# Design review: a minibinder against a putative RNA methylase

The target was a putative RNA methylase from Brachybacterium.

Target sequence: MQRMVPTGPSASTPTSAPARALGPAPEVVLEVLDGCAELAAQEASALGPVRIIGSTEAVVATDDLTGAAALRRSVAAYLCIRIPARRPQELLETSVMRHLGQALQRLQQLRPRSARFTGLRLAAAGAGTPVMERLAQELAAAVDLPVDAEDGDLLVRVRPAARTDGAPRAWEVLARLTTRPLSTRAWRTVDYPGAVNATIAACVMTLMDVSGEDELLDMTCGSGTLLIEQSFLAAPRRAVGVDLAPAAIEAARAHQRAARRKGRIDWIVGDVLTADLPGGFTRIVANPPWGEIHGEHVTNQDLLASLLARADELGAPGCRVGILTHEIRRMHAVLADPACAWTAVDEHRFFQKGHHPRLFRLRRRDEP

Starting binder sequence: DKVKAFLDYIEKEIAKATTEEELVDVIDVLWDVHEKFHAKLLLKADPKNEKRFNEIVVRLEKLIDQ

The two are predicted to dock like this:
Amino acid sequence: MQRMVPTGPSASTPTSAPARALGPAPEVVLEVLDGCAELAAQEASALGPVRIIGSTEAVVATDDLTGAAALRRSVAAYLCIRIPARRPQELLETSVMRHLGQALQRLQQLRPRSARFTGLRLAAAGAGTPVMERLAQELAAAVDLPVDAEDGDLLVRVRPAARTDGAPRAWEVLARLTTRPLSTRAWRTVDYPGAVNATIAACVMTLMDVSGEDELLDMTCGSGTLLIEQSFLAAPRRAVGVDLAPAAIEAARAHQRAARRKGRIDWIVGDVLTADLPGGFTRIVANPPWGEIHGEHVTNQDLLASLLARADELGAPGCRVGILTHEIRRMHAVLADPACAWTAVDEHRFFQKGHHPRLFRLRRRDEP
Amino acid sequence: DKVKAFLDYIEKEIAKATTEEELVDVIDVLWDVHEKFHAKLLLKADPKNEKRFNEIVVRLEKLIDQ
């Protein structure tokens, strides 16, 4: 219920606001990948004011927990409950535990019946200490769940709050809004090797600025992650995904069905370099295969050059190209060749455990 | 080893503390350092350091409550 404009109808307008419960909007803490914080903050700003705390954390002031649970550019979202306390034992006080329990019960009630939380997992410094074990037991009891320290799907983090000048110490209880991280997409029903991280994919497609007027091609679509995440942003006028592997396209079709998004994606088994494809694409993306996983290792630079030459053939005037790749030095070499039709507008780094892909956003060299 | 040096420092501060308030101050430092930089990642990377951290927490809590 927003406070924007009461409708006249009802008489109908509320005569009493929940003013007695007024205070700042609750805070939702967002776990983000390094390289995604600004993009995640942009997405979350639709829910309320956002602060970026660090390279992997942001905070949005919002009571729209359903909206926060639907964010696609964040790894996970947590309801943040801040309690004035010097020591974690104080979280066990009756009134505090009642407050925490009510918040956790609300999260459970917001879950679809088919996807309710089934066990509580506490994550904290000192999680093996008696105080933290008792805290886990008390919180789990308050929401009528068992403690499941290994596999509990209601993840609760407990940590001291950052101190500001003059502020008394507080502790934060962070309850994850969903049974799995947001980055674990429900539509990903097939485990296909080499799939791009879906949170990175959402960020990539945001940076590519694809609208309903665009003609979009993924030249090496794999199991479909980029195009499927695009469908959650905006359906382009046309979307085509090409991959050599029939198994990749079968996975992409399964994923598309599970995503249940409007808009057509044409999936093609074929070699994008030679397949008979319509031209006129206004956005072209690729996350090309690496080395020996998908082909001859010796020619990774040649593959990049061939893909860019093909993009020039298939792209409309003004086409933008996005190449997501780890082959940084080879990509720079390809772009430095005077024969290359493309030049970089910018490069965007992503950081995922042991994996630092970069998005090269390209325009034709001869266009203003 | 930064984690070892930090835990050594905390144990030295425990030995110096003579009041409940001094012990509470030591555990405040322990929590602040854990959360404010990469200490939690470094503790998780080495189970020996994580175990030692937990033992120090238990020891501090017992001393404060005595």
């Amino acid at each position: 219920m927003q406070r924007m404009v009461p409708t006249g109808p009802s008489a109908s307008t509320p005569t009493s606001a929940p003013a007695r419960a007024l205070g700042p909007a609750p805070e939702v803490v967002l776990e983000v990948l390094d390289g995604c914080a600004e993009l995640a903050a942009q997405e979350a700003s639709a829910l309320g004011p956002v602060r970026i705390i660090g390279s992997t954390e942001a905070v949005v002031a919002t009571d729209d927990l359903t909206g926060a649970a639907a964010l696609r550019r964040s790894v996970a979202a947590y309801l943040c409950i801040r309690i004035p306390a010097r020591r974690p034992q104080e979280l066990l006080e009756t009134s505090v535990m009642r407050h925490l329990g009510q918040a956790l019960q609300r999260l459970q009630q917001l879950r679809p019946r088919s996807a309710r939380f089934t066990g509580l997992r506490l994550a904290a410094a000192g999680a093996g200490t008696p105080v933290m074990e008792r805290l886990a037991q008390e919180l789990a009891a308050a929401v009528d769940l068992p403690v499941d320290a290994e596999d509990g799907d209601l993840l609760v983090r407990v940590r001291p709050a950052a101190r500001t000048d003059g502020a008394p110490r507080a502790w934060e209880v962070l309850a994850r809004l969903t049974t799995r991280p947001l980055s674990t997409r429900a539509w990903r029903t097939v485990d296909y090797p080499g799939a791009v991280n879906a949170t990175i994919a959402a960020c990539v497609m945001t940076l590519m600025d694809v609208s309903g007027e665009d003609e979009l091609l993924d030249m090496t679509c794999g199991s479909g992650t980029l195009l499927i995440e695009q469908s959650f942003l905006a359906a382009p006028r046309r979307a085509v995904g090409v991959d050599l592997a029939p198994a990749a396209i079968e996975a992409a079709r399964a994923h598309q069905r599970a995503a249940r998004r409007k808009g057509r994606i044409d999936w093609i088994v074929g070699d994008v370099l030679t397949a008979d494809l319509p031209g006129g694409f206004t956005r072209i993306v690729a996350n090309p295969p690496w080395g020996e996983i998908h082909g001859e290792h010796v020619t990774n630079q040649d593959l990049l050059a061939s893909l860019l030459a093909r993009a020039d053939e298939l792209g409309a005037p003004g086409c933008r190209v996005g190449i997501l790749t780890h082959e940084i030095r080879r990509m720079h070499a390809v772009l430095a060749d005077p024969a290359c039709a493309w030049t970089a507008v910018d490069e965007h780094r992503f950081f995922q455990k042991g994996h630092h892909p970069r998005l090269f956003r390209l325009r034709r060299r001869d266009e203003p | 080893d930064k984690v070892k040096a930090f835990l050594d420092y905390i144990e030295k501060e425990i030995a110096k503390a003579t009041t409940e308030e001094e012990l509470v101050d030591v555990i405040d430092v322990l929590w602040d350092v854990h959360e404010k930089f990469h200490a939690k990642l470094l503790l998780k990377a080495d189970p020996k350091n994580e175990k030692r951290f937990n033992e120090i927490v238990v020891r501090l809590e017992k001393l404060i409550d005595q």

Nothing was measured in a lab: all structures were predicted, and each effect was judged by the model's score for the interface.

## The binder's contacts with the target's arginines

The first variant carried Ile27Glu, on helix 2 of the binder, where isoleucine had made no lasting contact with the target. Computed binding went up sharply, and this became the working design. The glutamate formed a salt bridge with target Arg87, while binder Glu61 gave up its own bridge to that residue. An acid probably suited a position so near a positive charge.

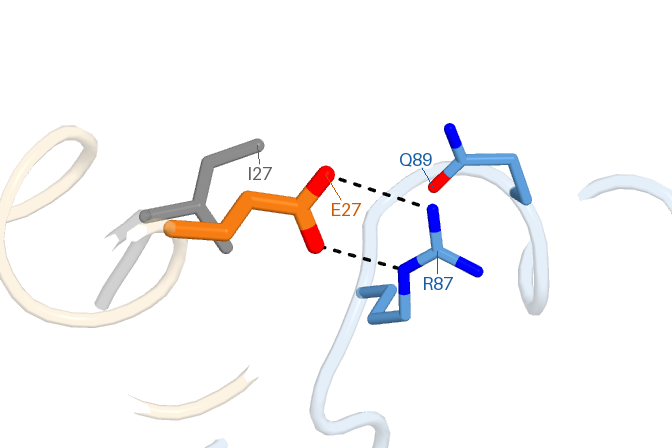
Ile27Glu beside target Arg87 and Gln89, with the old side chain in gray, the new one in orange and target residues in blue. Only one of the repeated predictions is pictured each time, with dashes for its possible hydrogen bonds; the text counts only contacts that most of the models share.

Asp28Tyr and Phe37Leu came together on helix 2. Asp28 had formed salt bridges with target Arg163 and Arg169, whereas Phe37 had no regular target partner. The calculation disfavored the pair. Tyrosine lay against both arginines and target Pro160 and hydrogen-bonded to the target backbone, while Leu37 stayed out of contact. The lost charge may have outweighed the new packing, though neither swap was tested alone.

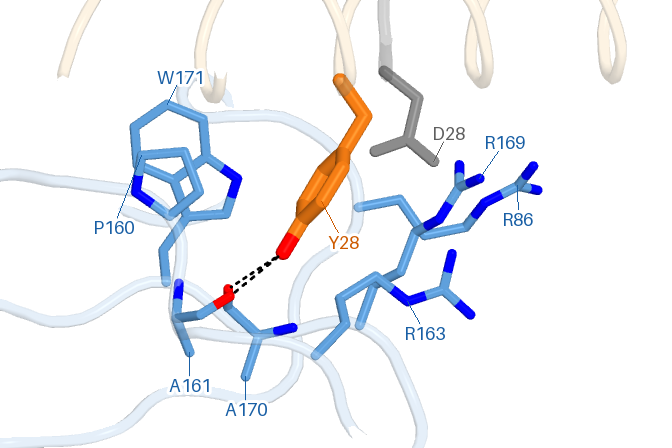
Asp28Tyr among target residues including Pro160, Arg163 and Arg169.

On helix 3, Asp65Trp replaced another salt-bridge partner of target Arg87. It was predicted to impair binding severely. The binder could no longer be placed with confidence, so lost charge and added bulk remained only possible causes.

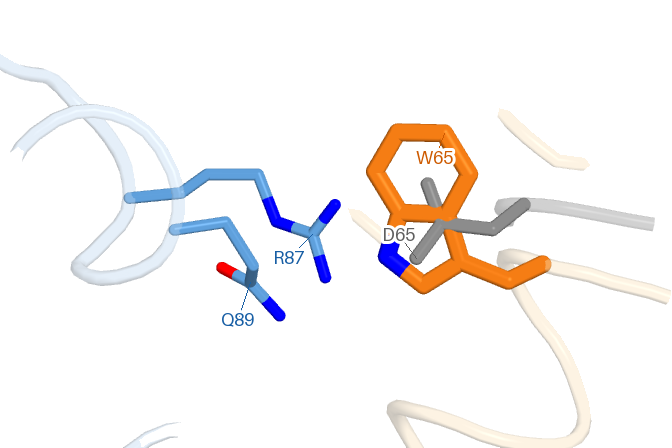
Asp65Trp with target Arg87 and Gln89.

The next variant combined Val24Leu on helix 2 with Leu41Gly in a binder loop. Val24 had rested on target Arg86 and Arg87, and Leu41 had no persistent target contact. The result was superior by the score, and both swaps entered the working design. Leu24 met the same arginines, Gly41 stayed clear, and binder Asp28 gained a salt bridge to target Arg86. Leucine may have covered the arginines' hydrocarbon stems better, but the loop swap could also have contributed.

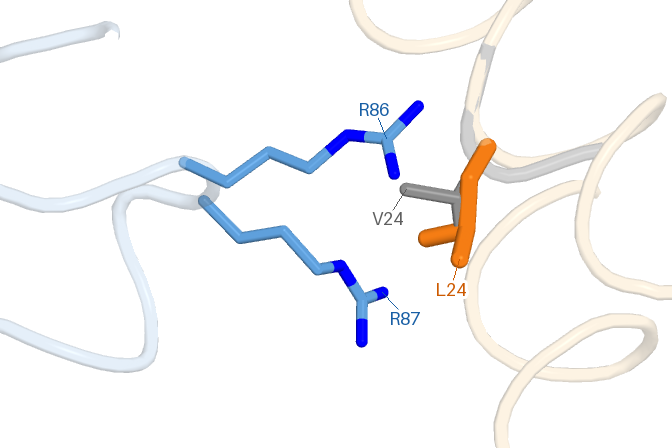
Val24Leu next to target Arg86 and Arg87.

## The nonpolar contacts and their edges

Trp31Phe changed the helix 2 residue that nestled against target Pro88, Val131, Met132 and Trp171. Computed binding held about level, and the working design kept tryptophan. Phenylalanine still touched target Pro88 and Trp171 and reached Ala125, while binder Glu35 gained salt bridges to target Arg157 and Arg159. These gains may have offset the smaller ring's losses.

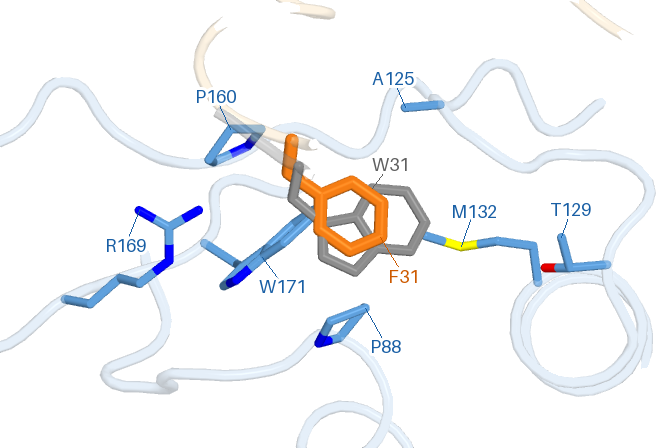
Trp31Phe among target residues including Pro88, Ala125, Met132 and Trp171.

Leu24Glu put an acid where leucine had leaned on target Arg86 and Arg87. This swap was expected to hurt. Glutamate formed a salt bridge with target Arg86 but lost the packing on both arginines, suggesting that nonpolar contact mattered more here than another charge pair.

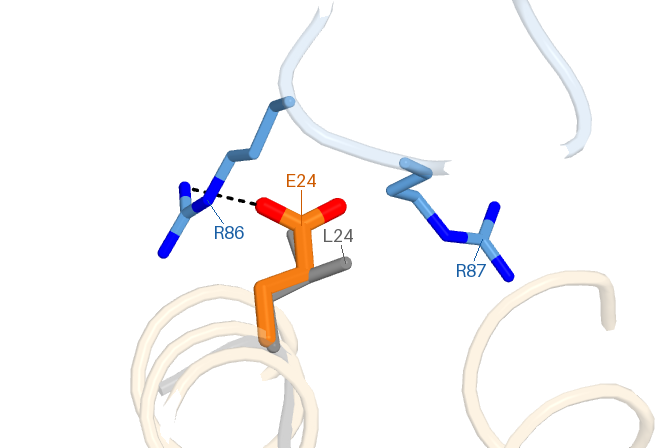
Leu24Glu alongside target Arg86 and Arg87.

Asn54His and Val58Phe altered helix 3, where asparagine had touched target Thr129 and valine had touched target Pro130. Computed binding went down. Histidine contacted target Gly128 and Thr129, but phenylalanine only grazed the proline. Larger side chains may have fitted this surface poorly, although their separate effects were unknown.

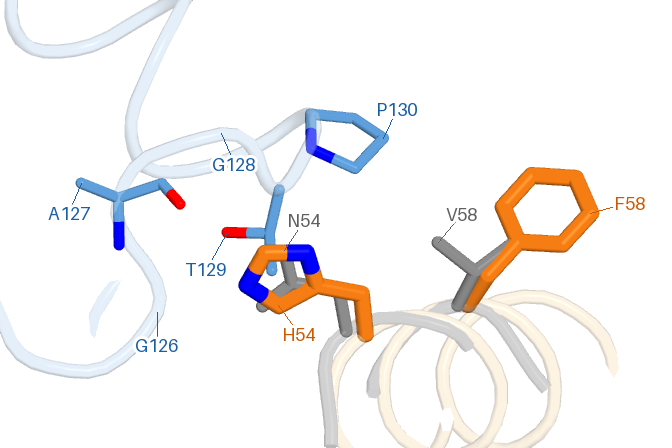
Asn54His and Val58Phe with the target stretch from Gly126 to Pro130.

Phe53Tyr added a hydroxyl to a helix 3 ring that had sat against target Gly126. The variant was inferior by the score. Tyrosine kept that contact and added target Ala125, so the contacts did not explain the decline.

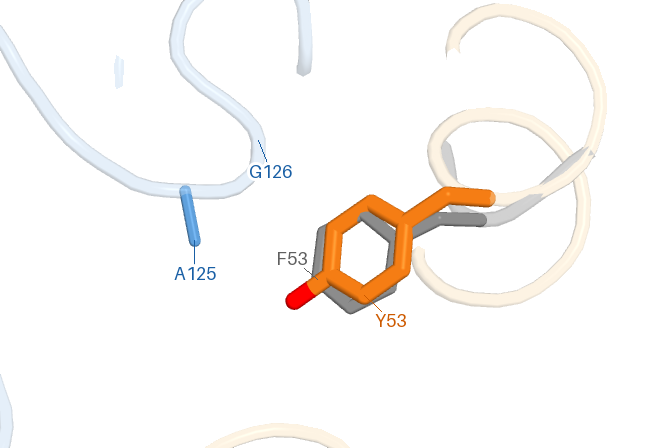
Phe53Tyr near target Ala125 and Gly126.

## Around target Arg86, Arg87 and Gln89

Asp25Arg reversed the charge of a helix 2 residue that had paired with target Arg86. Predicted binding was essentially unchanged, and aspartate was retained. The new arginine hardly met its former partner, and binder Asp32 lost its bridge to target Arg163. The Asp25 bridge was perhaps dispensable because binder Glu21 and Asp28 also engaged target Arg86.

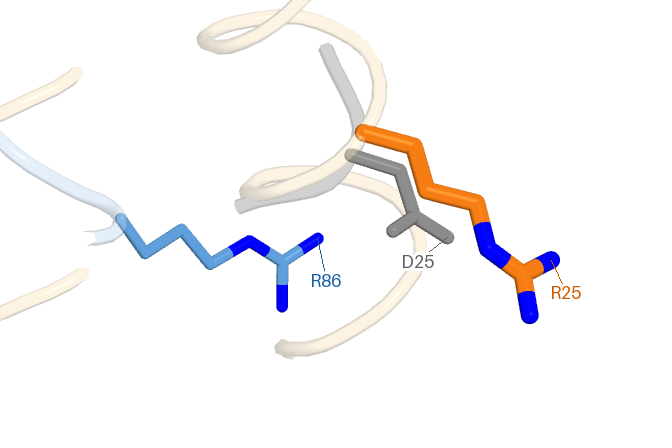
Asp25Arg with target Arg86.

Glu61Val and Ile64Met were combined on helix 3. Glu61 had hydrogen-bonded to target Gln89, and Ile64 had lain against target Arg87. The pair was predicted to impair binding. Methionine preserved the arginine contact, whereas valine only brushed both target residues. The missing hydrogen bond was a plausible cause, but a cost from methionine could not be excluded.

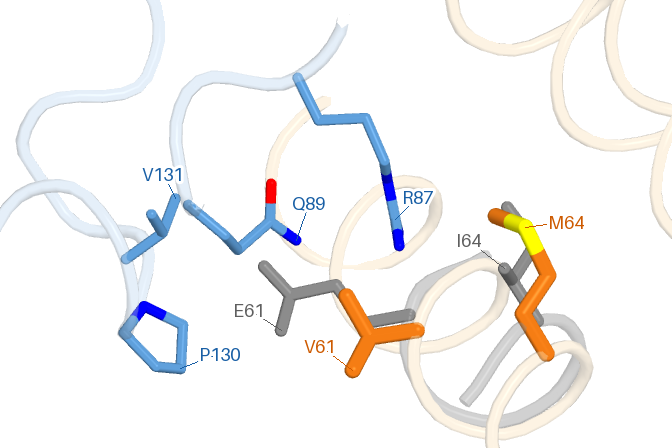
Glu61Val and Ile64Met with target Arg87, Gln89, Pro130 and Val131.

Another variant joined Glu27Gln with His38Asp on helix 2. Glu27 had held its salt bridge to target Arg87, and His38 had rested on target Ala124 and Ala125. Computed binding fell steeply. The binder shifted on the target, with Gln27 hydrogen-bonding to the backbone of target Arg86 and Asp38 finding no stable partner. Losing holds at separate points along the helix probably let it slide.

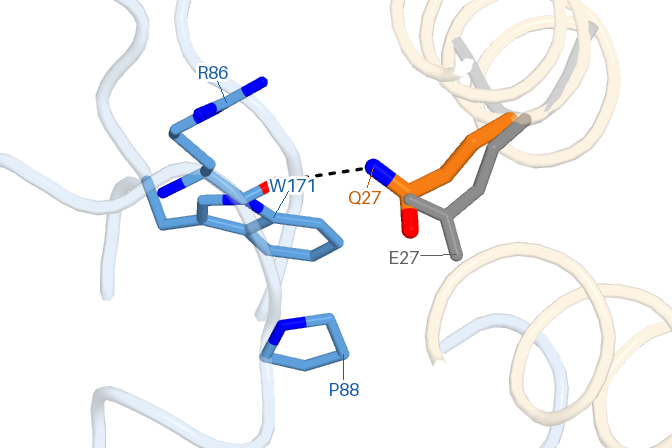
Glu27Gln with target Arg86, Pro88 and Trp171, the earlier binder superposed on the variant's pose.

Glu27Gln was then made alone, replacing the acid that faced target Arg87 with a neutral amide of similar size. It was disfavored by the calculation, though less heavily than the double swap. Glutamine scarcely reached the arginine, pointing to charge as the useful feature at this position. The comparison also suggested that His38Asp had added a cost of its own.

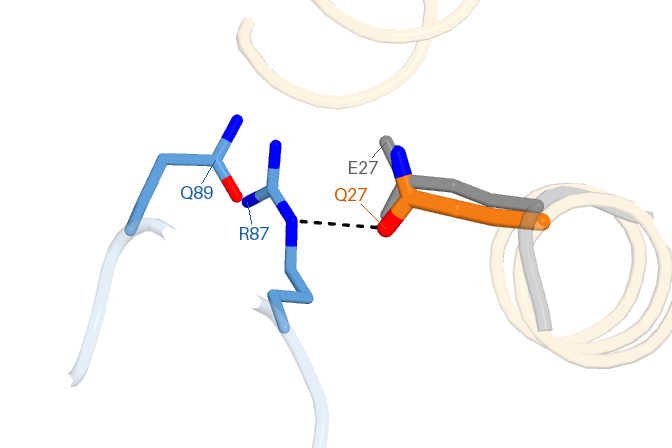
Glu27Gln beside target Arg87 and Gln89.

Glu61Leu placed a nonpolar side chain where glutamate had hydrogen-bonded to target Gln89. It was expected to hurt badly. Leucine settled against target Thr129 in a shifted binding position, and binder Glu21, Leu24 and Asp28 lost contacts with target Arg86. Together with the valine variant, this suggested that a polar group here helped to keep the binder aligned.

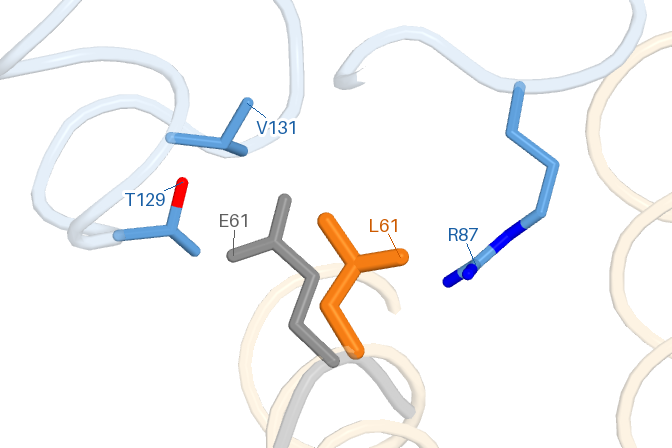
Glu61Leu with target Arg87, Thr129 and Val131, the earlier binder overlaid on the variant's pose.

## Along the middle of binder helix 2

Asp32Ser and His34Gly shortened two side chains. Asp32 had formed salt bridges with target Arg163 and Arg169, and His34 had touched target Ala125. The pair was predicted to improve binding and was carried into the working design. Ser32 made only glancing contact with target Pro160, as did Gly34 with target Ala125, but binder Leu43 and Phe53 now packed against that alanine. Removing histidine may have made room for them, though neither swap could be credited separately.

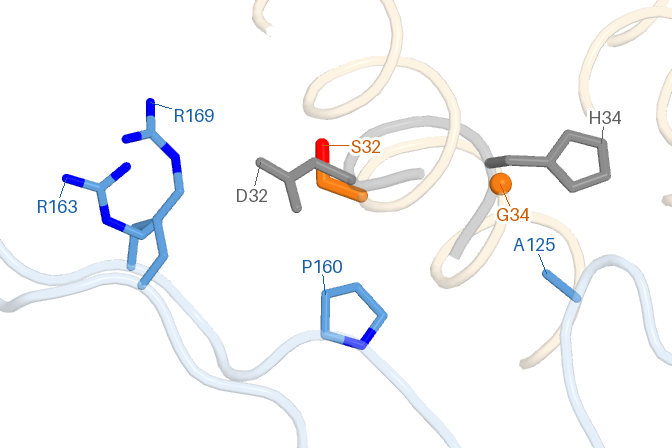
Asp32Ser and His34Gly with target Ala125, Pro160, Arg163 and Arg169.

Glu27Asp trimmed the acid paired with target Arg87 by one carbon. The calculation was about indifferent, and glutamate stayed. Aspartate made the same salt bridge, consistent with charge mattering more than length.

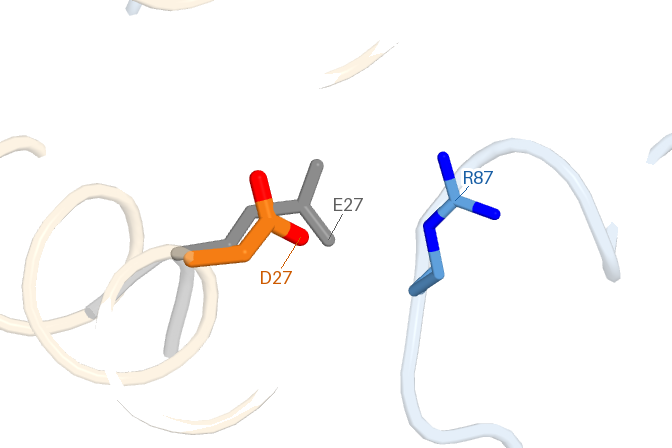
Glu27Asp facing target Arg87.

Gly34Lys and Glu35Arg introduced two long, positive side chains. Gly34 had just skimmed target Ala125, and Glu35 had lain against target Arg159 and Pro160. The variant was far inferior by the score. No reliable arrangement of the complex emerged, so crowding at binder position 34 and repulsion from the target's arginines were only conjectures.

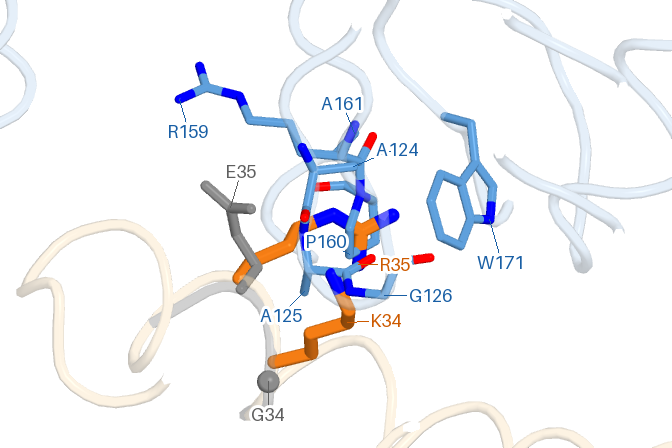
Gly34Lys and Glu35Arg, superposed on the earlier design's pose, with target residues including Ala125, Arg159 and Pro160.

## The interface as a whole

The best design combined Val24Leu, Ile27Glu, Asp32Ser, His34Gly and Leu41Gly. Its computed binding was far above that of the start, and its interface was predicted with confidence.

Final binder sequence: DKVKAFLDYIEKEIAKATTEEELLDVEDVLWSVGEKFHAKGLLKADPKNEKRFNEIVVRLEKLIDQ

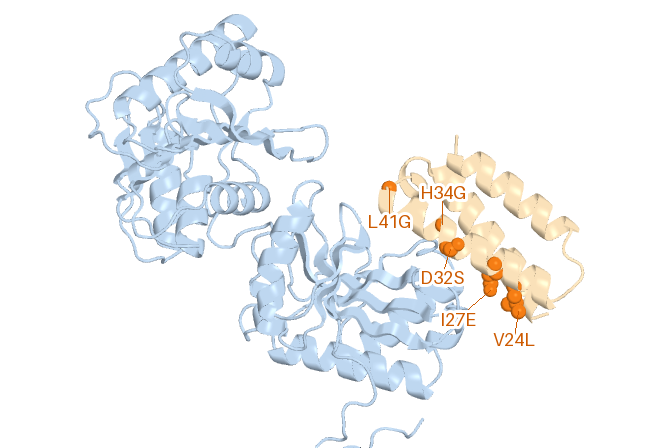
The whole final complex, with the target in pale blue, the binder in pale orange and side chains that differ from the start as orange spheres.

The predictions favored an acidic binder face toward target Arg86, Arg87 and Arg169. The clearest preference was for a negative charge at binder position 27, either glutamate or aspartate. Asp65 and Asp28 also appeared worth keeping, although each was compared only with a bulky aromatic, and Asp28 only in a double swap. Some salt bridges were expendable: Asp25 tolerated charge reversal, and Asp32 was lost in a favored pair. Variants with a nonpolar residue in place of binder Glu61 were disfavored, even though it was not among the final design's steady contacts.

For packing, the calculation preferred leucine to glutamate at binder position 24 and accepted either tryptophan or phenylalanine at 31, against target Pro88 and Trp171. The favored design covered the target surface from Ala124 to Pro130 with binder His38, Leu43, Phe53, Asn54, Val57 and Val58, and had small residues at 32 and 34. The predictions argued against tyrosine at binder position 53, enlarging 54 and 58 together, placing positive charges at both 34 and 35, and probably aspartate at 38.